# A minibinder on the methionine-rich helices of TBR22_10830

Methionine, with its flexible, nonpolar side chain, is the signature residue of this site on the nucleoid-associated protein TBR22_10830 from Acidobacteriota.

Target sequence: MTKADQTGIPKAEGRMTKADEVQMNIQKMMQQAQQMQEKMQRQMAETVIEATAGGGLVSVKVNGAKQLLAITLDPEAVNKDDVEMLQDAILAAVQDAQRKADEKMNSTMSGMLGGLKLPGM

Starting 93-residue minibinder: SPPPPTDEEMEAYLDRLIREAESEAERRLLERLKELLRRIEESGDEESLAEFLILAAMLNGFRLGARRGGGDENAEREIQFFLQYVYAKLLEQ

Predicted starting complex, target first:
Amino acid sequence: MTKADQTGIPKAEGRMTKADEVQMNIQKMMQQAQQMQEKMQRQMAETVIEATAGGGLVSVKVNGAKQLLAITLDPEAVNKDDVEMLQDAILAAVQDAQRKADEKMNSTMSGMLGGLKLPGM
Amino acid sequence: SPPPPTDEEMEAYLDRLIREAESEAERRLLERLKELLRRIEESGDEESLAEFLILAAMLNGFRLGARRGGGDENAEREIQFFLQYVYAKLLEQ
């Protein structure tokens, strides 16, 4: 007595092959992966970091990708007889903004990883 | 129709990306991918493969977000490299 005799239906008929099962599995994985890709890409674009230098007279904004979005100068920061001081202040503000952007994106990534249902947790 | 990457080829690729990474966020994603690669080499379980592909896509999204108007074709080739690896591993089970 076996279970096969009771069914009378060939097991292969109407059954998914190994390749079919793998294809369905990879398709499901790809849907989840695409959602993650889009979420990370949006977080990079939507994050804005501001930093200042020169006693607050120079301000810059960057996004999560460290792209420069804006530079704002108080007219009091502009001295034609000391252009190097202005250049240094701008550079310092940009460097500080970019460092903060890296820190923010690391925190964002940690939060996204913590929100995933990952095997082996 | 090249063959899928081997474990050694995937490891070498990740090591190269770690050396080239310009941000701590990118390096952290890559280090996590290497950790998962070790688990896949040891067990090959579907859950580790699913996580590997998800993190590869997260890396791809991060790298796309960091680029200005370029690299879309390169990003698509990179995700296909990961996909072919995962597909081959699933078939081996």

Initially, binder helix 2 lay against target Met109, helix 3 followed the target from Met29 to Met44, and helix 4 covered target Val22 and Ile26. Each design introduced mutations into the parent sequence, the best binder up to that point. All structures, and all judgments of stronger, weaker or unchanged binding, came from computation rather than measurement.

## The helical faces and their margins

Mutating leucine 53 to valine and leucine 83 to alanine left predicted binding about the same. Val53 kept target Met29 but lost Met30, while Ala83 kept target Met30 but lost Ile26. Some trimming of this nonpolar patch appeared tolerable, though like all neutral changes it was not carried forward.

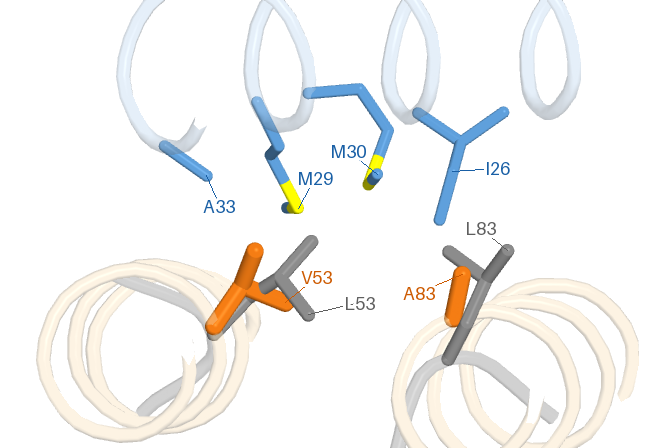
Leucine 53 to valine and leucine 83 to alanine near target Ile26, Met29 and Met30, with old side chains gray, new ones orange and target residues blue. These views use one predicted model apiece and draw its polar contacts as dashes; the description keeps to bonds found in a majority of the models.

A design with glycine 65 to methionine and alanine 66 to phenylalanine was predicted to bind more weakly and was discarded. Both positions went from grazing target Met44 and Ala65 to resting against them, but binder Met58 lost target Met40. Added bulk at the end of helix 3 may have unseated its middle.

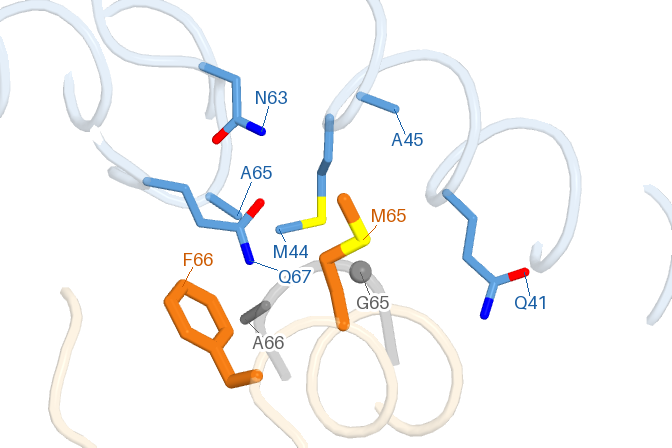
Glycine 65 to methionine and alanine 66 to phenylalanine beside target Met44, Ala45 and Ala65.

Glutamate 24 to valine with glutamate 47 to proline was predicted to preserve binding. Position 24 still only brushed target Asn106. Pro47 reached target Pro119, where glutamate had made no lasting contact, while the backbone of binder Ala25 lost its hydrogen bond to target Asn106.

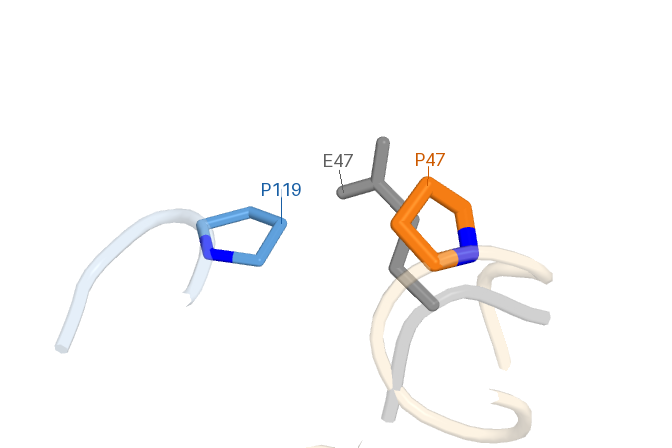
Glutamate 47 to proline beside target Pro119.

Little change in binding was predicted for leucine 64 to isoleucine with tyrosine 87 to arginine. Position 64 stayed on target Gln41, and position 87 moved from target Val22 to Ile26. New backbone hydrogen bonds, from binder Glu22 and Ala66 to target Lys66 and Gln67 respectively, brought no evident net benefit.

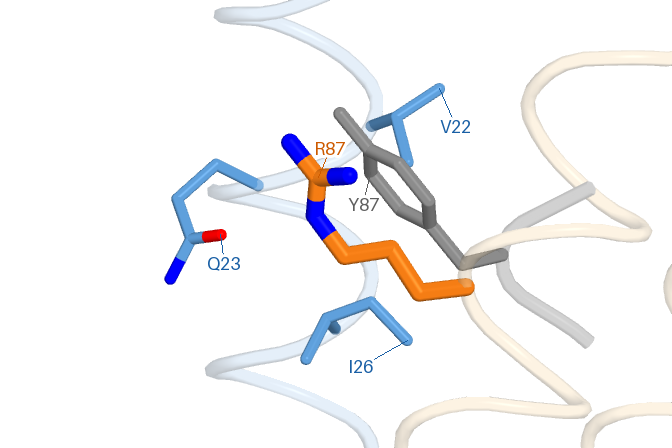
Tyrosine 87 to arginine near target Val22, Gln23 and Ile26.

Arginine 28 to phenylalanine and leucine 29 to methionine together gave similar predicted affinity. Both positions remained against target Met109, a suitable partner for nonpolar side chains. The arginine's hydrogen bond to target Ser110 disappeared, suggesting that it was dispensable or compensated.

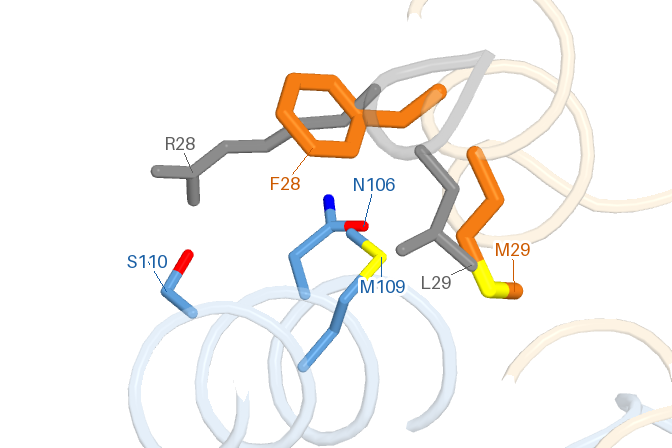
Arginine 28 to phenylalanine and leucine 29 to methionine near target Met109 and Ser110.

With tyrosine 87 to histidine and leucine 90 to alanine, the design was predicted to bind about as tightly as the parent sequence. His87 exchanged target Val22 for Ile26, which binder Val86 released, and Ala90 kept target Val22 but no longer reached Met29. Helix 4 again seemed to accept smaller side chains.

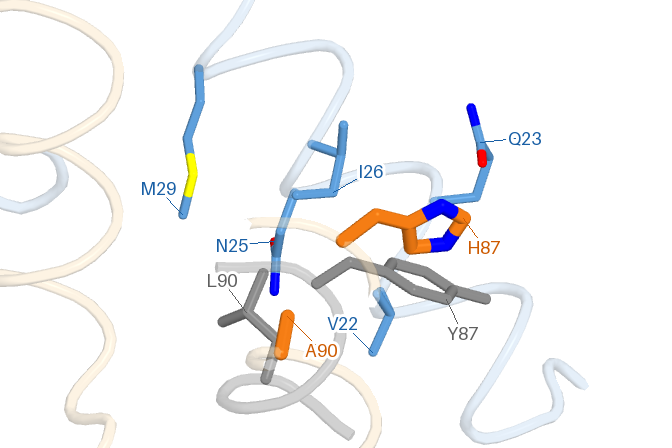
Tyrosine 87 to histidine and leucine 90 to alanine near target Val22, Ile26 and Met29.

Predicted binding held steady after glutamate 24 to alanine and tyrosine 87 to methionine. Position 24 remained marginal, skimming target Asp102 instead of Asn106. Met87 shifted from target Val22 to Ile26, as arginine and histidine had, so the tyrosine ring appeared unnecessary.

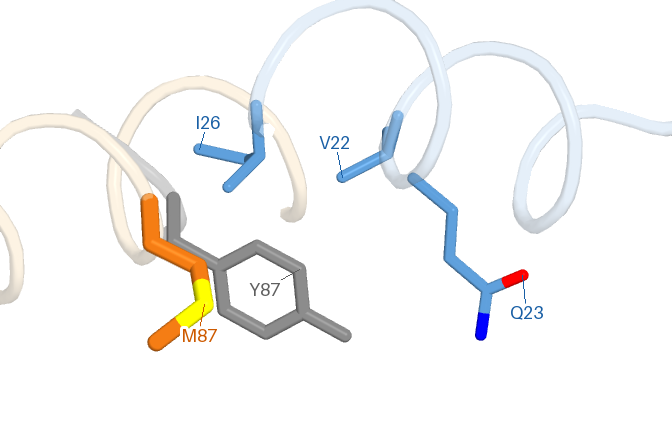
Tyrosine 87 to methionine near target Val22, Gln23 and Ile26.

## Helix 3 and its neighbours

Combining leucine 53 to tryptophan with leucine 55 to isoleucine made no appreciable difference to predicted binding. Trp53 retained target Met29 and Met30, added Ala33 and hydrogen-bonded to the Met29 backbone, while Ile55 settled onto target Leu113. Possibly offsetting these gains, binder Ala50 and Leu90 lost target Met29, and binder Val86 lost target Ile26.

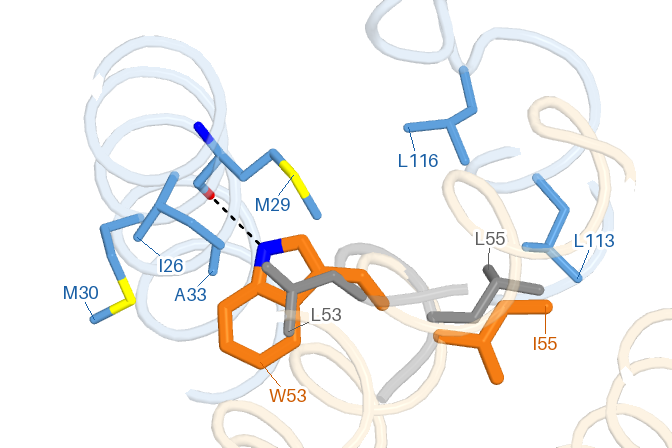
Leucine 53 to tryptophan and leucine 55 to isoleucine near target Met29, Met30, Ala33 and Leu113.

Alanine 50 to arginine with phenylalanine 62 to tyrosine was predicted to strengthen binding, and this design became the parent sequence. Arg50 lay on target Met29 as alanine had, presumably using its aliphatic stem. Tyr62 kept target Met40 and Met44 and also reached Met109, although binder Ala25 lost its hydrogen bond to target Asn106. Aromatic rings pair well with methionine, and bridging these target segments may have helped, but neither mutation was tested alone.

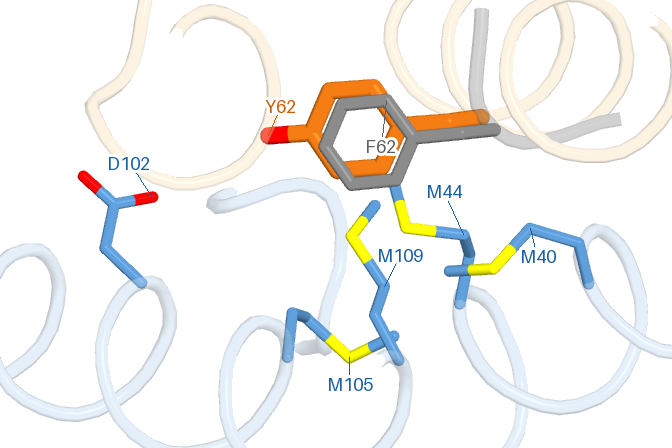
Phenylalanine 62 to tyrosine among target Met40, Met44 and Met109.

Arginine 28 to alanine with leucine 90 to glutamine left predicted affinity near that of the new parent sequence. Arg28 had by then been hydrogen-bonded to target Asn106, whereas alanine found no stable partner. Gln90 kept target Val22 and traded Ile26 and Met29 for a hydrogen bond to Asn25, suggesting that this edge could accommodate a polar group.

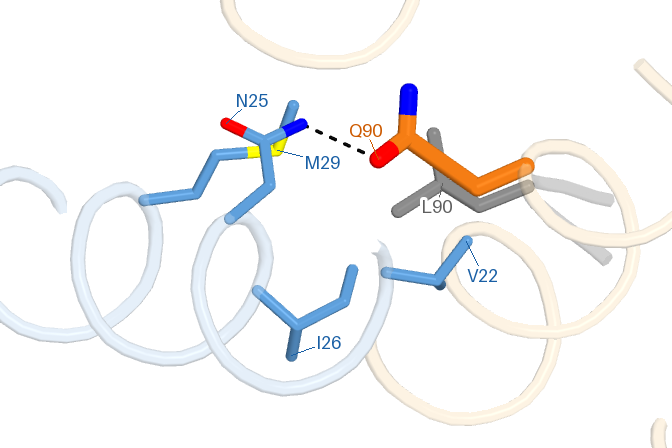
Leucine 90 to glutamine near target Val22, Asn25, Ile26 and Met29.

The design carrying arginine 39 to glutamate and alanine 57 to glycine was predicted to bind more tightly, and both mutations were kept. Glu39 gave up the arginine's contact with target Pro119, and Gly57 only grazed target Ala33, on which alanine had rested. These local losses did not explain the gain. Elsewhere, binder Asn60 met target Gln37 and binder Ile79 met target Met30, so removing the methyl group may have let the helices settle closer, though the charge reversal could also have contributed.

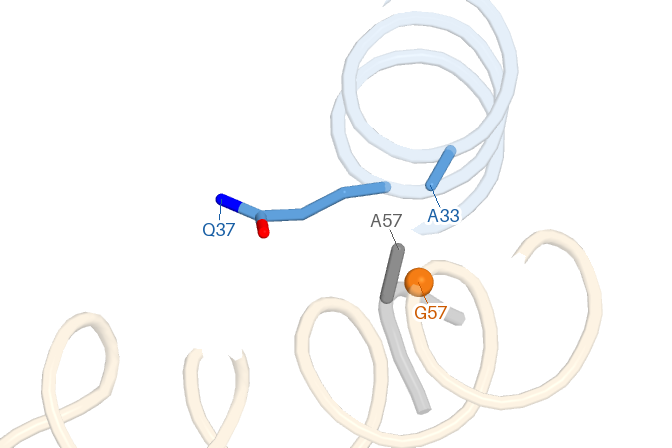
Alanine 57 to glycine opposite target Ala33 and Gln37.

Leucine 29 to aspartate with glycine 57 to leucine was predicted to weaken binding greatly and was rejected. The complex could not be modelled reliably, leaving the new contacts unknown. In the parent sequence, Leu29 covered target Met109, where a buried charge would be costly, and Gly57 faced target Ala33, Met36 and Gln37, where leucine might not fit. Either mutation could have been responsible.

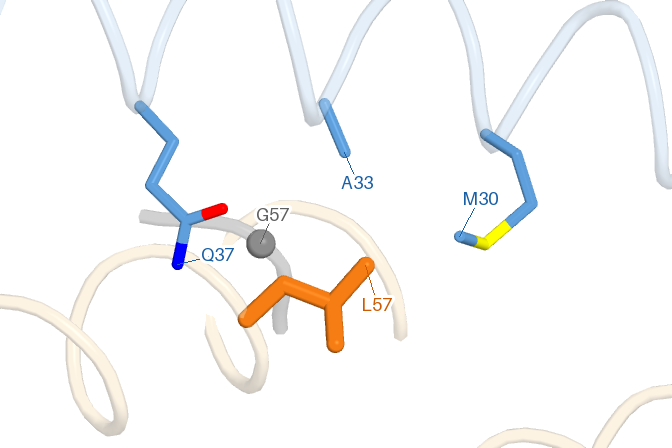
Glycine 57 to leucine near target Met30, Ala33 and Gln37.

## Helix 2 and the flanking contacts

Arginine 28 to phenylalanine, now paired with leucine 91 to isoleucine, was predicted to leave binding essentially unchanged. The ring engaged target Asn106 and Leu113, where arginine had merely brushed Asn106, and position 91 stayed on target Val22. Binder Tyr62 lost target Met109, perhaps cancelling any gain.

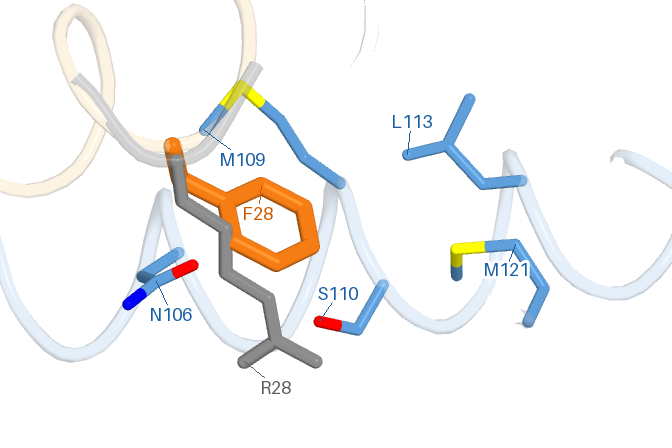
Arginine 28 to phenylalanine near target Asn106, Met109 and Leu113.

After alanine 25 to methionine and leucine 53 to arginine, the design was predicted to bind far more weakly, and the parent sequence stood. Met25 extended beyond target Met109 to Asn106 and Met121, while Arg53 kept target Met29 and hydrogen-bonded to Gln32. However, binder Leu49 and Phe52 replaced Glu46 and Arg50 against target Met29, and Glu46 lost its hydrogen bond to target Asn25. This suggested that helix 3 had shifted, through bulk at position 25, charge at position 53, or both.

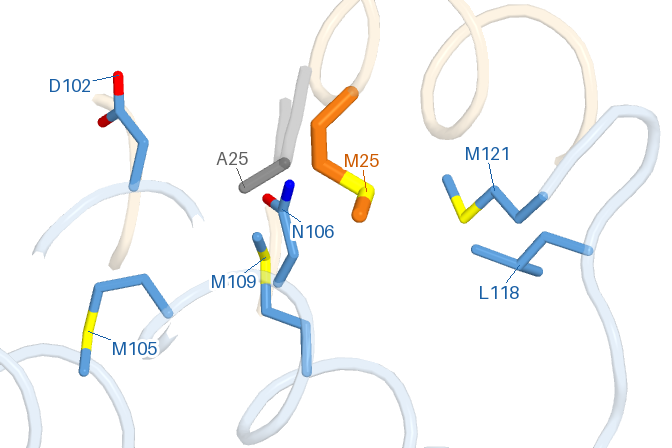
Alanine 25 to methionine near target Asn106, Met109 and Met121.

Leucine 64 to tyrosine with alanine 66 to isoleucine had little predicted effect on binding. Tyr64 abandoned the leucine's contacts with target Gln37 and Gln41, and binder Asn60 also lost Gln37. Position 66, previously in faint contact, engaged target Ala45, Ala65 and Gln67, which may have balanced the losses.

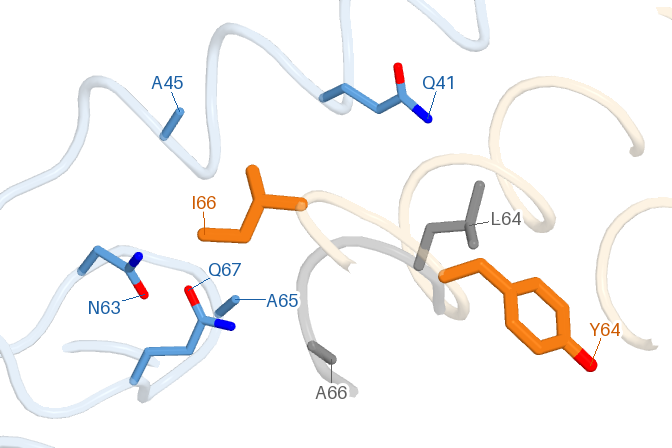
Leucine 64 to tyrosine and alanine 66 to isoleucine near target Gln41, Ala45, Ala65 and Gln67, with the old binder superimposed on the new pose.

For arginine 28 to methionine with leucine 64 to glutamate, the prediction was tighter binding, and both mutations were retained. Met28 replaced a glancing contact with packing across target Asn106, Met109 and Ser110. Nearby, binder Glu24 met target Asn106, the binder's Ala25 backbone regained its hydrogen bond to that residue, and binder Arg32 hydrogen-bonded to the target's Leu113 backbone. Glu64 left target Gln37 and scarcely reached Gln41. Better seating of helix 2 was a plausible cause, although glutamate may also have suited the polar margin.

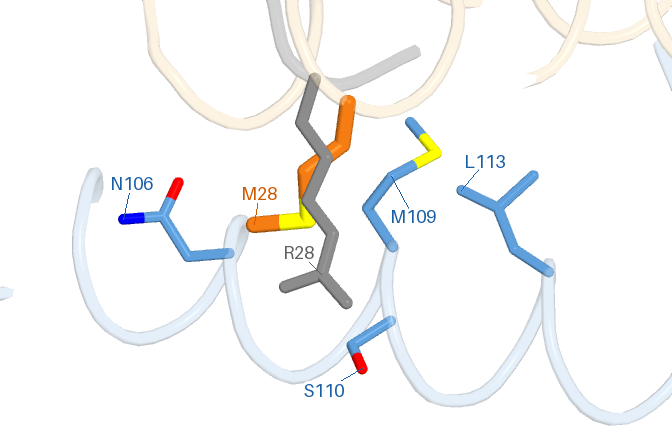
Arginine 28 to methionine near target Asn106, Met109, Ser110 and Leu113.

## The interface as a whole

That design was the best overall, with a confidently modelled interface, and was predicted to bind far more tightly than the starting binder. It carried Met28, Glu39, Arg50, Gly57, Tyr62 and Glu64, all introduced in pairs whose individual contributions remained unresolved.

Final sequence: SPPPPTDEEMEAYLDRLIREAESEAERMLLERLKELLREIEESGDEESLREFLILAGMLNGYREGARRGGGDENAEREIQFFLQYVYAKLLEQ

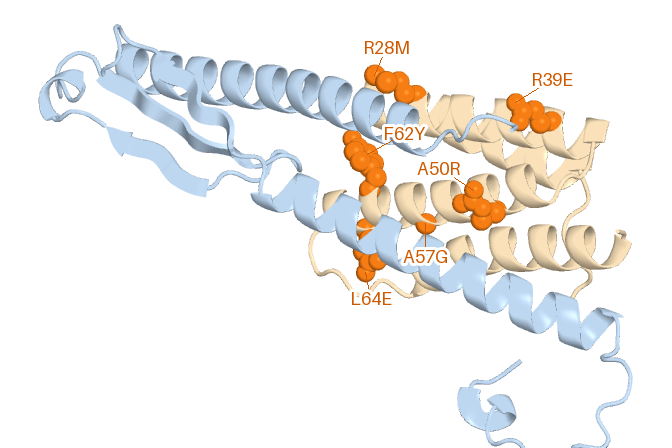
The final complex, with the target pale blue, the binder pale orange and side chains that differ from the start as orange spheres.

The predictions favored nonpolar cover for the target's methionines. Binder Met58 and the aromatic Tyr62 bridged target Met40 and Met109, binder Ile54 covered target Met36, and binder Arg50 and Leu53 lay on target Met29. On helix 2, the favored combination around target Met109 was a small Ala25, a flexible Met28 and a hydrophobic Leu29. Binder Arg32, Glu46 and Asn60 supplied flanking hydrogen bonds, while helix 4 tolerated varied side chains over target Val22 and Ile26.

The predictions also favored keeping binder position 57 very small. The combinations to avoid were charge at position 29 with bulk at 57, bulk at 25 with charge at 53, and large side chains at both 65 and 66. Extra local contacts generally brought no predicted benefit when they displaced existing packing on the target's methionines.